# Reshaping an antibody Fv against ClpS

The surface this antibody Fv covers is mostly helical, with several acidic side chains and an exposed arginine. It belongs to ClpS, the ATP-dependent Clp protease adaptor protein, from Bacteroidia. All structures and outcomes here are computed predictions, and none comes from an experiment.

Target sequence: MTSKETKRKPDSGKQNEACGGYSLILHNDDVHNFDYVIEALVDICDHDYEQAIQCTLITHHKGSCDIRKGKFETLKQMKDALQQRELNSTIDILT

Starting Fv: VH: QVQLVQSGAEVKKPGASVKVSCKASGYTFTAYRLNWVRQAPGQGLEWMGWINPVTGNTNYAQKVQGRVTMTADTSTSTAYMDLRSLRSDDTAVYYCARFVSTGDRSGFDVWGQGTTVTVSS VL: DIVMTQTPLSLSVTPGQPASISCKSSQSHELPILYRHLYWYLQKPGQPPQLLIYKVSNRASGVPDRFSGSGSGTDFTLKISRVEAEDVGIYYCMQSLQSPYTFGQGTKVEIK

Computed backbone of the complex, before any changes:
């Protein structure tokens, strides 16, 4: 996939597929227990506990999970905060 | 060396507003929610709310809902609590506190020094 | 709102003697979840509160081992096995399970 520059929000006029944003993807590790991951998602990404449990299970079983959608700047701050908690994430462009 | 440093004491009249600042240092400001807790003279602790510094989302205690606004400036690592329409029973020491939920640490592990707000006619 | 009720509200202790503080929650369900969200704080005279115990029974960094927490269901206890002069202050339990976060009324511990 050829992604355009990451500092720009897509608009609805691009390819009719331009959403307003990006996705934050959490990646599995074998280091942290489920409670650790759940609390990070609640604290940083504004999940309620049910959503955090669901995303943690998906990350464990599928290797990754889309945990938040939004503006690049907001997701970048979340990614950096997750990194401080030693959790791995990436930001993808919505297409 | 995690630290929360609050603005100085305030004296206000009923009906006025007060804005207390809380500057964080020694940790990643955006990784944790920041909470505000107040304590009236001779009384217990009363939770007022928290802010997620990344999203700006807030959660306020019903008792102050409608009169409080909590904000955060991530570029300066500073949180603010603005309390409007002050009454004499808002006289209290106001604390900011970091809430931690990581493996071997949890709870309000770091508190600011407190800001005394006195509301008197 | 979840009400946290502490007993006693005041406690005078001879130095070296034990002390025990009870905290009862008004919500009597979901034991594992409330268990994770139950805390104890000490506020020494003229100071901000400081964390003593998190998740019912875990001592915060630097807290002496004479402090211990226990409990389940709706009933939680903080024990000080041998009270020292530096332990004077007001002790609060707190829950963070539901908004609003709520504290007990406080238990003032004094040296007799």
């Amino acid at each position: 996939m050829t992604s355009k520059e990451t500092k720009r929000k897509p608009d609805s006029g691009k390819q009719n597929e331009a959403c307003g944003g990006y996705s934050l993807i959490l990646h599995n590790d074998d280091v942290h227990n489920f409670d650790y991951v759940i609390e990070a998602l609640v604290d940083i990404c504004d999940h309620d506990y049910e959503q955090a449990i669901q995303c943690t299970l998906i990350t464990h079983h599928k290797g990754s999970c889309d945990i938040r959608k939004g503006k690049f700047e907001t997701l970048k701050q979340m990614k950096d905060a997750l990194q401080q908690r030693e959790l791995n994430s990436t930001i993808d462009i919505l297409t | 060396q995690v630290q929360l440093v609050q603005s100085g004491a305030e004296v206000k009249k009923p009906g006025a507003s007060v804005k207390v600042s809380c500057k964080a240092s020694g940790y990643t400001f955006t990784a944790y929610r920041l909470n505000w807790v107040r304590q009236a003279p001779g009384q217990g602790l009363e939770w007022m709310g928290w802010i997620n510094p990344v999203t700006g989302n807030t959660n306020y205690a019903q008792k102050v809902q409608g009169r409080v606004t909590m904000t955060a400036d991530t570029s300066t690592s500073t949180a603010y609590m603005d309390l409007r329409s002050l009454r004499s029973d808002d006289t209290a020491v106001y604390y900011c506190a970091r809430f931690v939920s990581t493996g071997d640490r949890s709870g309000f592990d770091v508190w600011g020094q407190g800001t005394t707000v006195t509301v008197s006619s | 709102d979840i009400v946290m009720t502490q007993t006693p509200l005041s406690l005078s202790v001879t130095p070296g003697q034990p002390a025990s503080i009870s905290c009862k929650s008004s919500q009597s369900h979901e034991l594992p979840i409330l268990y994770r969200h139950l805390y104890w704080y000490l506020q020494k005279p003229g100071q901000p509160p400081q964390l003593l115990i998190y998740k019912v029974s875990n001592r915060a960094s630097g807290v002496p081992d004479r402090f211990s927490g226990s409990g389940s269901g709706t009933d939680f206890t903080l024990k000080i096995s041998r009270v020292e002069a530096e332990d004077v202050g007001i002790y609060y339990c707190m829950q963070s399970l539901q908004s609003p976060y709520t504290f007990g009324q406080g238990t003032k511990v004094e040296i007799k």

HC and LC mark the binder's heavy and light chains, each numbered sequentially. At the start, HC N52, T55 and N57 hydrogen-bond to target D46, other HC residues reach target V42, D43 and R85, and LC R36 pairs with target D35. Each trial is built on and compared with the current lead, the best design so far.

## Trial 1: HC T28A and HC S101T

HC T28 hydrogen-bonds to target Q84, while HC S101 meets target E39 and R85. What happens with alanine and threonine in their places?

The pair is predicted to be neutral and is not kept. HC A28 still touches Q84 without the hydrogen bond, and HC T101 adds a bond to target D43, so loss and gain may cancel.

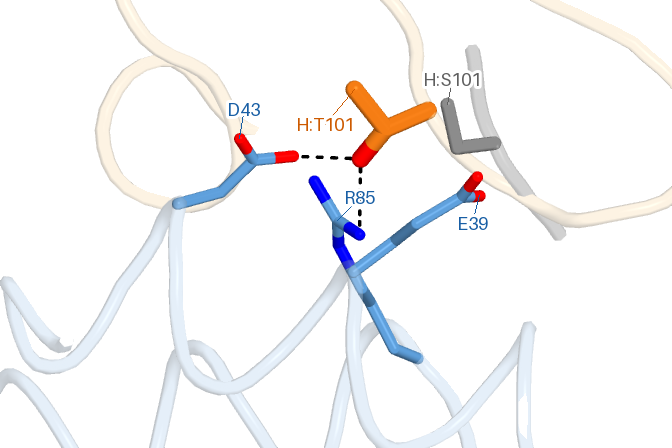
HC S101T beside target E39, D43 and R85, with the old side chain gray, the new one orange and target residues blue. Each close-up shows one of several predicted models, with close polar atoms joined by dashes; the description keeps to bonds found in a majority of the models.

## Trial 2: HC T28N and HC G103F

What if asparagine replaces HC T28, the partner of target Q84, and phenylalanine replaces HC G103, which grazes target Y36?

The predicted effect is strongly negative, and the Fv has no reliable placement. A ring may not fit where glycine sat, though either swap could be responsible.

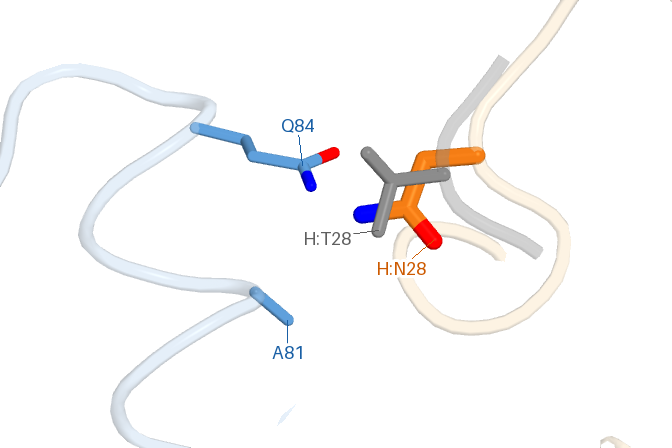
HC T28N with target A81 and Q84.

## Trial 3: LC L31R and LC I33Y

Neither LC L31 nor LC I33, both in CDR-L1, steadily touches the target. Do arginine and tyrosine change anything?

They are predicted to be beneficial, and both enter the current lead. LC Y33 lies against target F34, I53 and L57 and makes a backbone hydrogen bond with target D35. Its loop neighbors gain contacts, although salt bridges to target D35 and D46 are lost. Covering a hydrophobic patch with a ring is a plausible reason, but LC R31, still without a steady partner, might also help near this acidic surface.

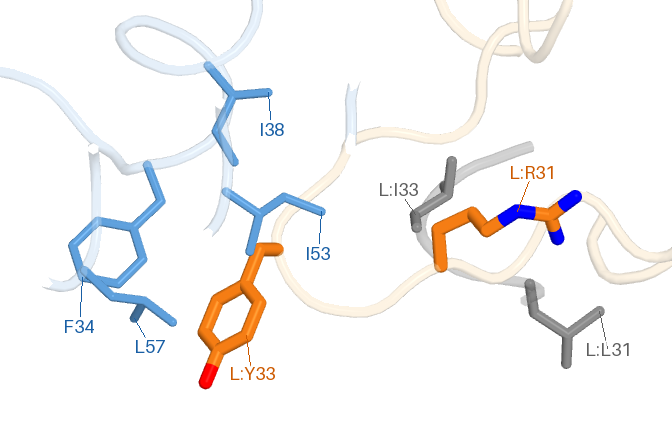
LC I33Y and L31R with target F34, I38, I53 and L57, the old binder overlaid on the new pose.

## Trial 4: HC Y32E and LC Y33R

HC Y32 rests against target R85, and LC Y33 covers the hydrophobic patch. How do glutamate and arginine compare?

Together they are predicted to be strongly deleterious, leaving no dependable pose. Charged side chains probably substitute poorly for the broad packing faces of these rings.

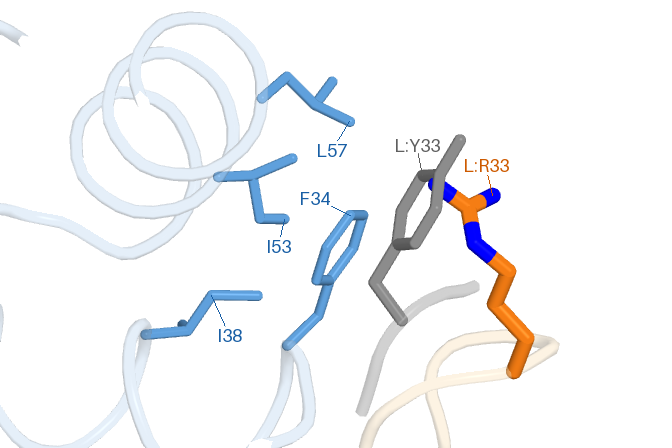
LC Y33R overlaid on the earlier pose, with target F34, I38, I53 and L57.

## Trial 5: HC N52Y and LC Y33M

HC N52, in CDR-H2, hydrogen-bonds to target D46 and the backbone of target D43 and I44. What follows if it becomes tyrosine while LC Y33, on the patch, becomes methionine?

A large negative effect is predicted, with no settled binding mode. Tyrosine may be too bulky for asparagine's close bonds, and methionine, though hydrophobic, lacks a flat ring.

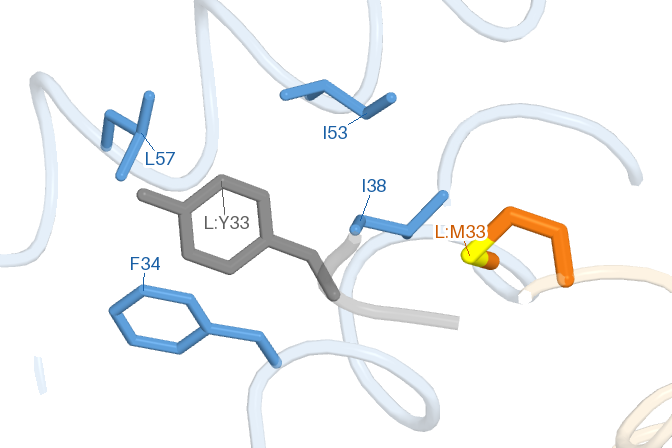
LC Y33M superposed on the earlier pose, near target F34, I38, I53 and L57.

## Trial 6: HC T102W and LC S96Y

HC T102 brushes target Y36 and R85, and LC S96 just reaches target Y49. What do tryptophan and tyrosine do here?

They are predicted to be highly deleterious, and the complex becomes uncertain. Light contact need not mean spare room, and either ring could crowd the interface.

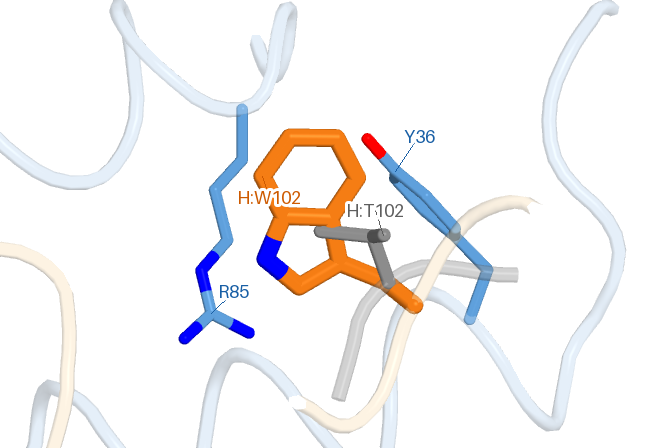
HC T102W with target Y36 and R85.

## Trial 7: HC N52K and LC L34K

How does lysine fare at both HC N52, bonded to target D46 and nearby backbone, and LC L34, which leans on target I38 and Y49?

The predicted effect is sharply negative, and no convincing pose emerges. Positive charge alone seems insufficient on this acidic surface, perhaps because lysine cannot reproduce asparagine's bonding geometry.

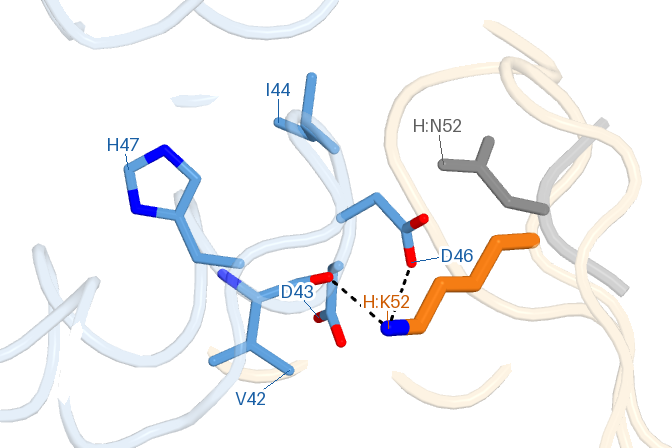
HC N52K among target V42, D43, I44, D46 and H47.

## Trial 8: HC N52L and LC S96N

Suppose leucine replaces HC N52 beside target D46, and asparagine replaces LC S96 at the edge of target Y49. What results?

The swaps are predicted to be severely deleterious, with the Fv's position unresolved. Leucine is close to asparagine in size but its side chain cannot hydrogen-bond, which may leave target polar groups unsatisfied.

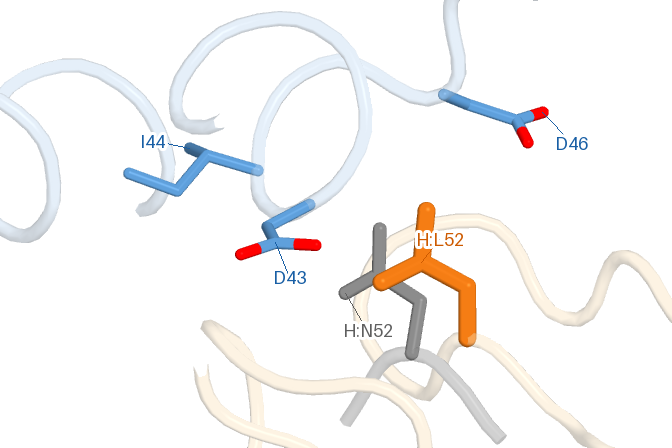
HC N52L with target D43, I44 and D46.

## Trial 9: HC N52R and LC K55R

HC N52 bonds to target D43, I44 and D46, and LC K55 forms a salt bridge with target D35. What if both become arginine?

The predicted effect is negative. HC R52 forms a salt bridge with D46 and shifts its backbone partners to target V42 and H47, while LC R55 loses steady contact. The new bonds may not repay those given up.

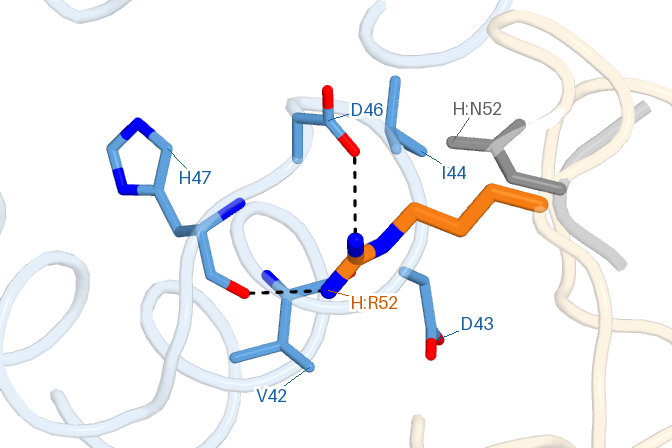
HC N52R beside target V42, D43, I44, D46 and H47.

## Trial 10: HC R33L and HC S101Y

HC R33 lies along target V42 and D43, bonding to the V42 backbone, and HC S101 touches target E39 and bonds to D43. How do leucine and tyrosine perform?

This variant is predicted to be strongly deleterious and cannot be placed with confidence. Leucine removes a charge and hydrogen-bond donors, while tyrosine may overfill serine's space.

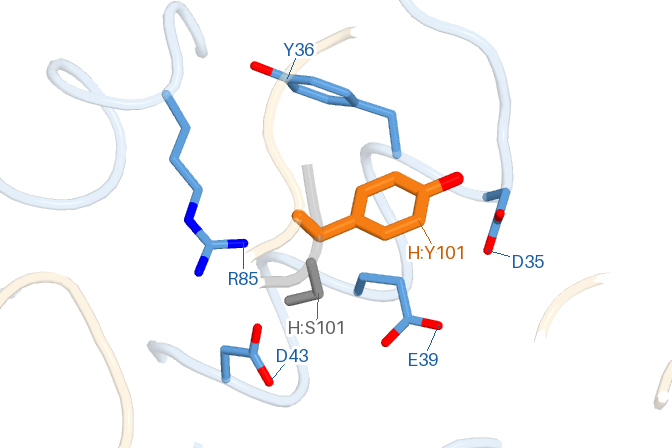
HC S101Y laid over the earlier pose, with target D35, Y36, E39, D43 and R85.

## Trial 11: HC R33N and LC K55L

What comes of swapping HC R33, against target V42 and D43, for asparagine, and LC K55, paired with target D35, for leucine?

The predicted effect is large and negative. HC N33 only skims D43, and LC L55 has no lasting contact. Losing two long, positive side chains probably weakens the match to the acidic helix.

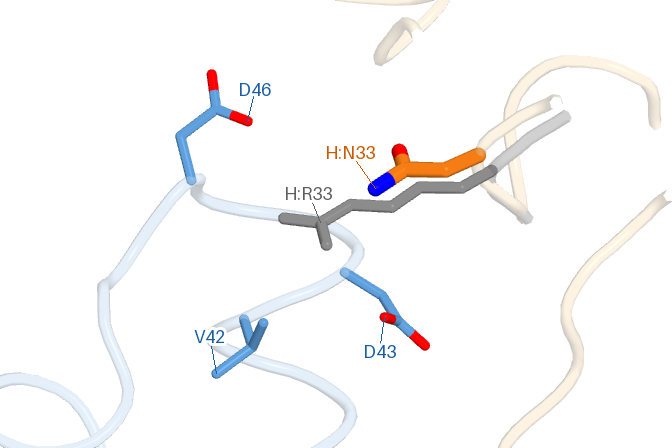
HC R33N with target V42, D43 and D46.

## Trial 12: HC N52R and LC H37I

HC N52 bonds around target D46, and LC H37 hydrogen-bonds to target E39. Where do arginine and isoleucine take the design?

They are predicted to be very deleterious, yielding no trustworthy pose. Since HC R52 kept a pose in trial 9, losing the histidine may add to the cost, though neither swap is tested alone.

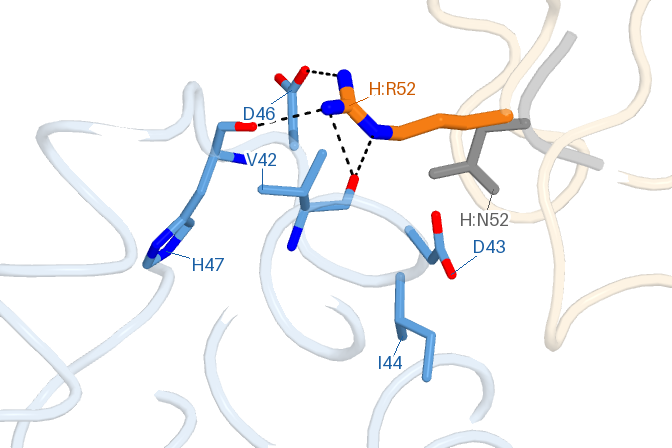
HC N52R near target V42, D43, I44, D46 and H47.

## Trial 13: HC N52L and HC T102E

What about leucine for HC N52, the partner of target D46, with glutamate for HC T102, which lightly contacts target Y36 and R85?

A strongly negative effect is predicted, and the binding mode is unclear. Any attraction between glutamate and R85 apparently cannot compensate, and asparagine's missing hydrogen bonds are again a likely factor.

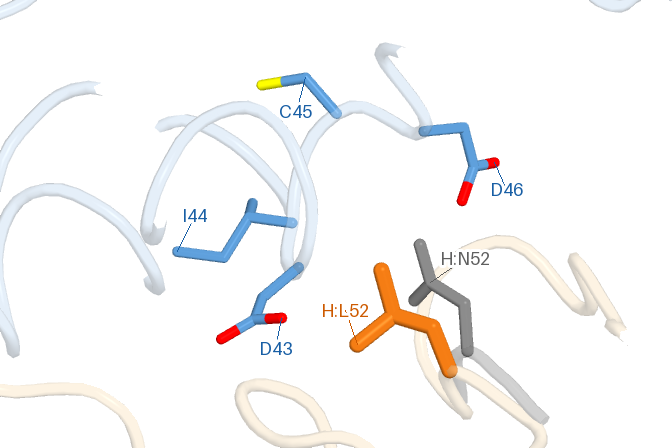
HC N52L set onto the earlier pose, with target D43, I44, C45 and D46.

## Trial 14: HC T30L and LC Y33T

HC T30 hardly reaches target A81, whereas LC Y33 covers target F34, I53 and L57. What do leucine and threonine bring?

The combination is predicted to be deleterious. HC L30 meets target Q77, and the salt bridges lost in trial 3 return, but LC T33 leaves the patch and LC L34 and Y35 lose contacts too. This suggests the tyrosine helps seat the loop.

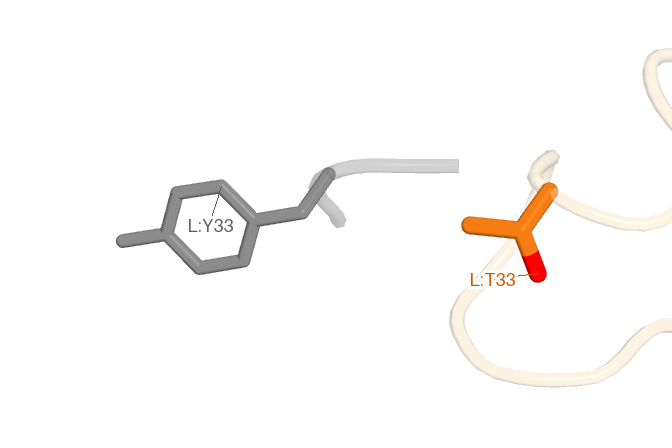
LC Y33T, the old binder overlaid on the new pose, with no target residue near enough to draw.

## Trial 15: HC T28A and LC L34N

HC T28 sits against target Q84, and LC L34 against target I38 and Y49. How does the design respond to alanine and asparagine?

The predicted effect is positive, and both swaps join the current lead. HC A28 keeps the Q84 contact, while LC N34 merely grazes target D35. Elsewhere, the LC P32 backbone bonds to target Y49, the HC S101 backbone bonds to target R85, and HC R33 regains its salt bridge with target D46. The benefit may come from the loops resettling, and neither swap can take sole credit.

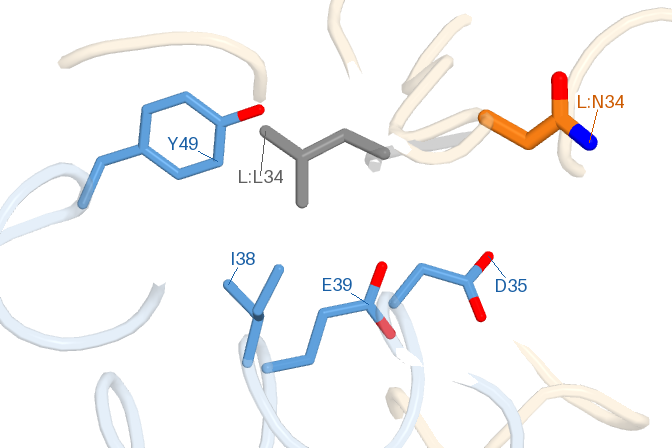
LC L34N with target D35, I38, E39 and Y49.

## Trial 16: HC R33H and HC G103A

HC R33 now bonds to target V42 and forms salt bridges with target D43 and D46, while HC G103 skims target Y36. What changes with histidine and alanine?

These swaps are predicted to be strongly deleterious. HC A103 rests on Y36 and HC H33 bonds to the D43 backbone, but both salt bridges vanish. Histidine, shorter and mostly uncharged, seems a poor stand-in for arginine.

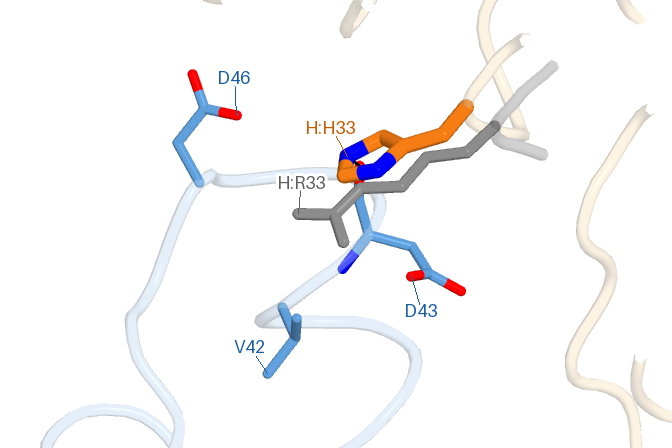
HC R33H beside target V42, D43 and D46.

## Trial 17: HC S101R and LC V56I

HC S101 touches target E39 and bonds to target D43 and R85, while LC V56 has no stable contact. What happens with arginine and isoleucine?

The effect is predicted to be negative, even though HC R101 forms salt bridges with E39 and D43 and bonds to target Y49. LC K55 loses its bridge to target D35, so the arginine may disturb neighboring charge pairs.

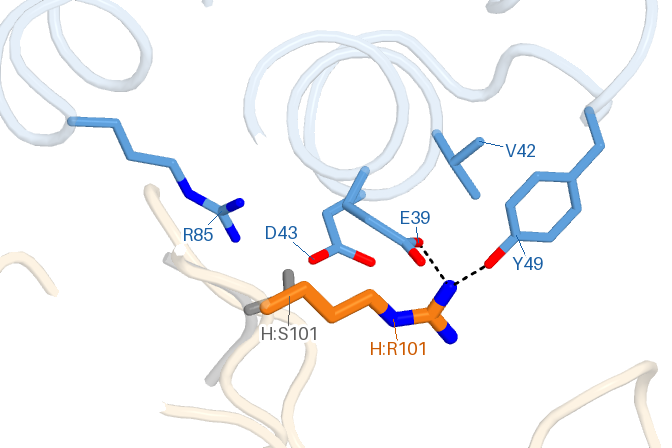
HC S101R among target E39, V42, D43, Y49 and R85.

## Trial 18: HC V100I and HC F108L

HC V100 and HC F108, in CDR-H3, make no consistent target contact. Does it matter if they become isoleucine and leucine?

The pair is predicted to be beneficial and is carried forward. Neither new residue steadily touches the target, and HC S101 loses its packing against target E39 and its bond to target D43. The contacts do not explain the gain, which might reflect loop shape.

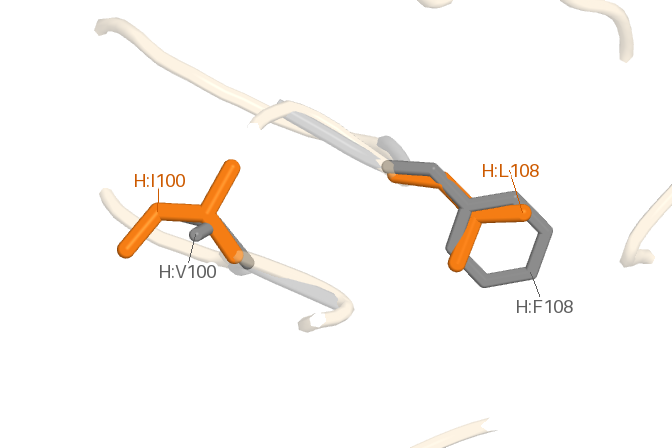
HC V100I and F108L, with no target residue within drawing range.

## The resulting design

The best design overall comes from trial 18. It carries HC T28A, V100I and F108L with LC L31R, I33Y and L34N, and is predicted to be far better than the start, with a confidently modelled interface.

Final Fv: VH: QVQLVQSGAEVKKPGASVKVSCKASGYAFTAYRLNWVRQAPGQGLEWMGWINPVTGNTNYAQKVQGRVTMTADTSTSTAYMDLRSLRSDDTAVYYCARFISTGDRSGLDVWGQGTTVTVSS VL: DIVMTQTPLSLSVTPGQPASISCKSSQSHERPYNYRHLYWYLQKPGQPPQLLIYKVSNRASGVPDRFSGSGSGTDFTLKISRVEAEDVGIYYCMQSLQSPYTFGQGTKVEIK

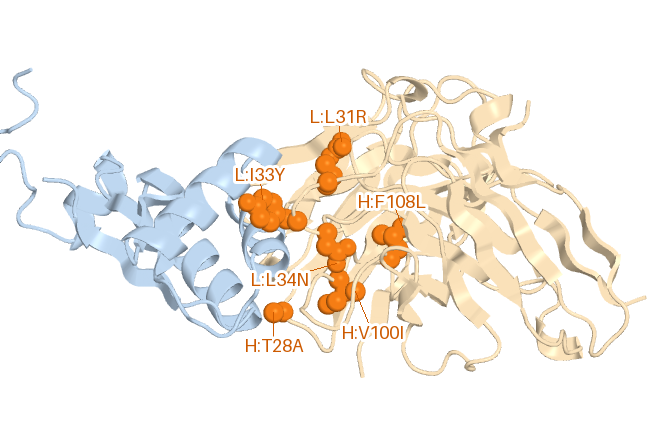
The whole final complex, with the target pale blue, the binder pale orange and side chains that differ from the start as orange spheres.

## What does ClpS want from a binder?

Because swaps came in pairs, preferences at single positions are inferences. Around target D46, the predictions favor compact hydrogen-bonding side chains: HC N52, T55 and N57. Nearby, HC V54 supplies nonpolar contact with target Q77 and M78, and HC Y32 lies against target R85.

Along the acidic helix, they favor long, positive side chains in particular places. In the final model, HC R33 holds target V42 and D43, LC R36 pairs with target E39 and D43, and LC K55 with target D35 and E39. On the hydrophobic patch of target F34, I38 and I53, they favor an aromatic ring, supplied by LC Y33.

Every variant replacing HC R33, HC N52, LC Y33 or LC K55 is predicted to be deleterious, as is every one placing a bulky residue at HC 101 to 103. The predictions therefore favor preserving those anchors and keeping that stretch of CDR-H3 small, even where a longer side chain offers a new salt bridge.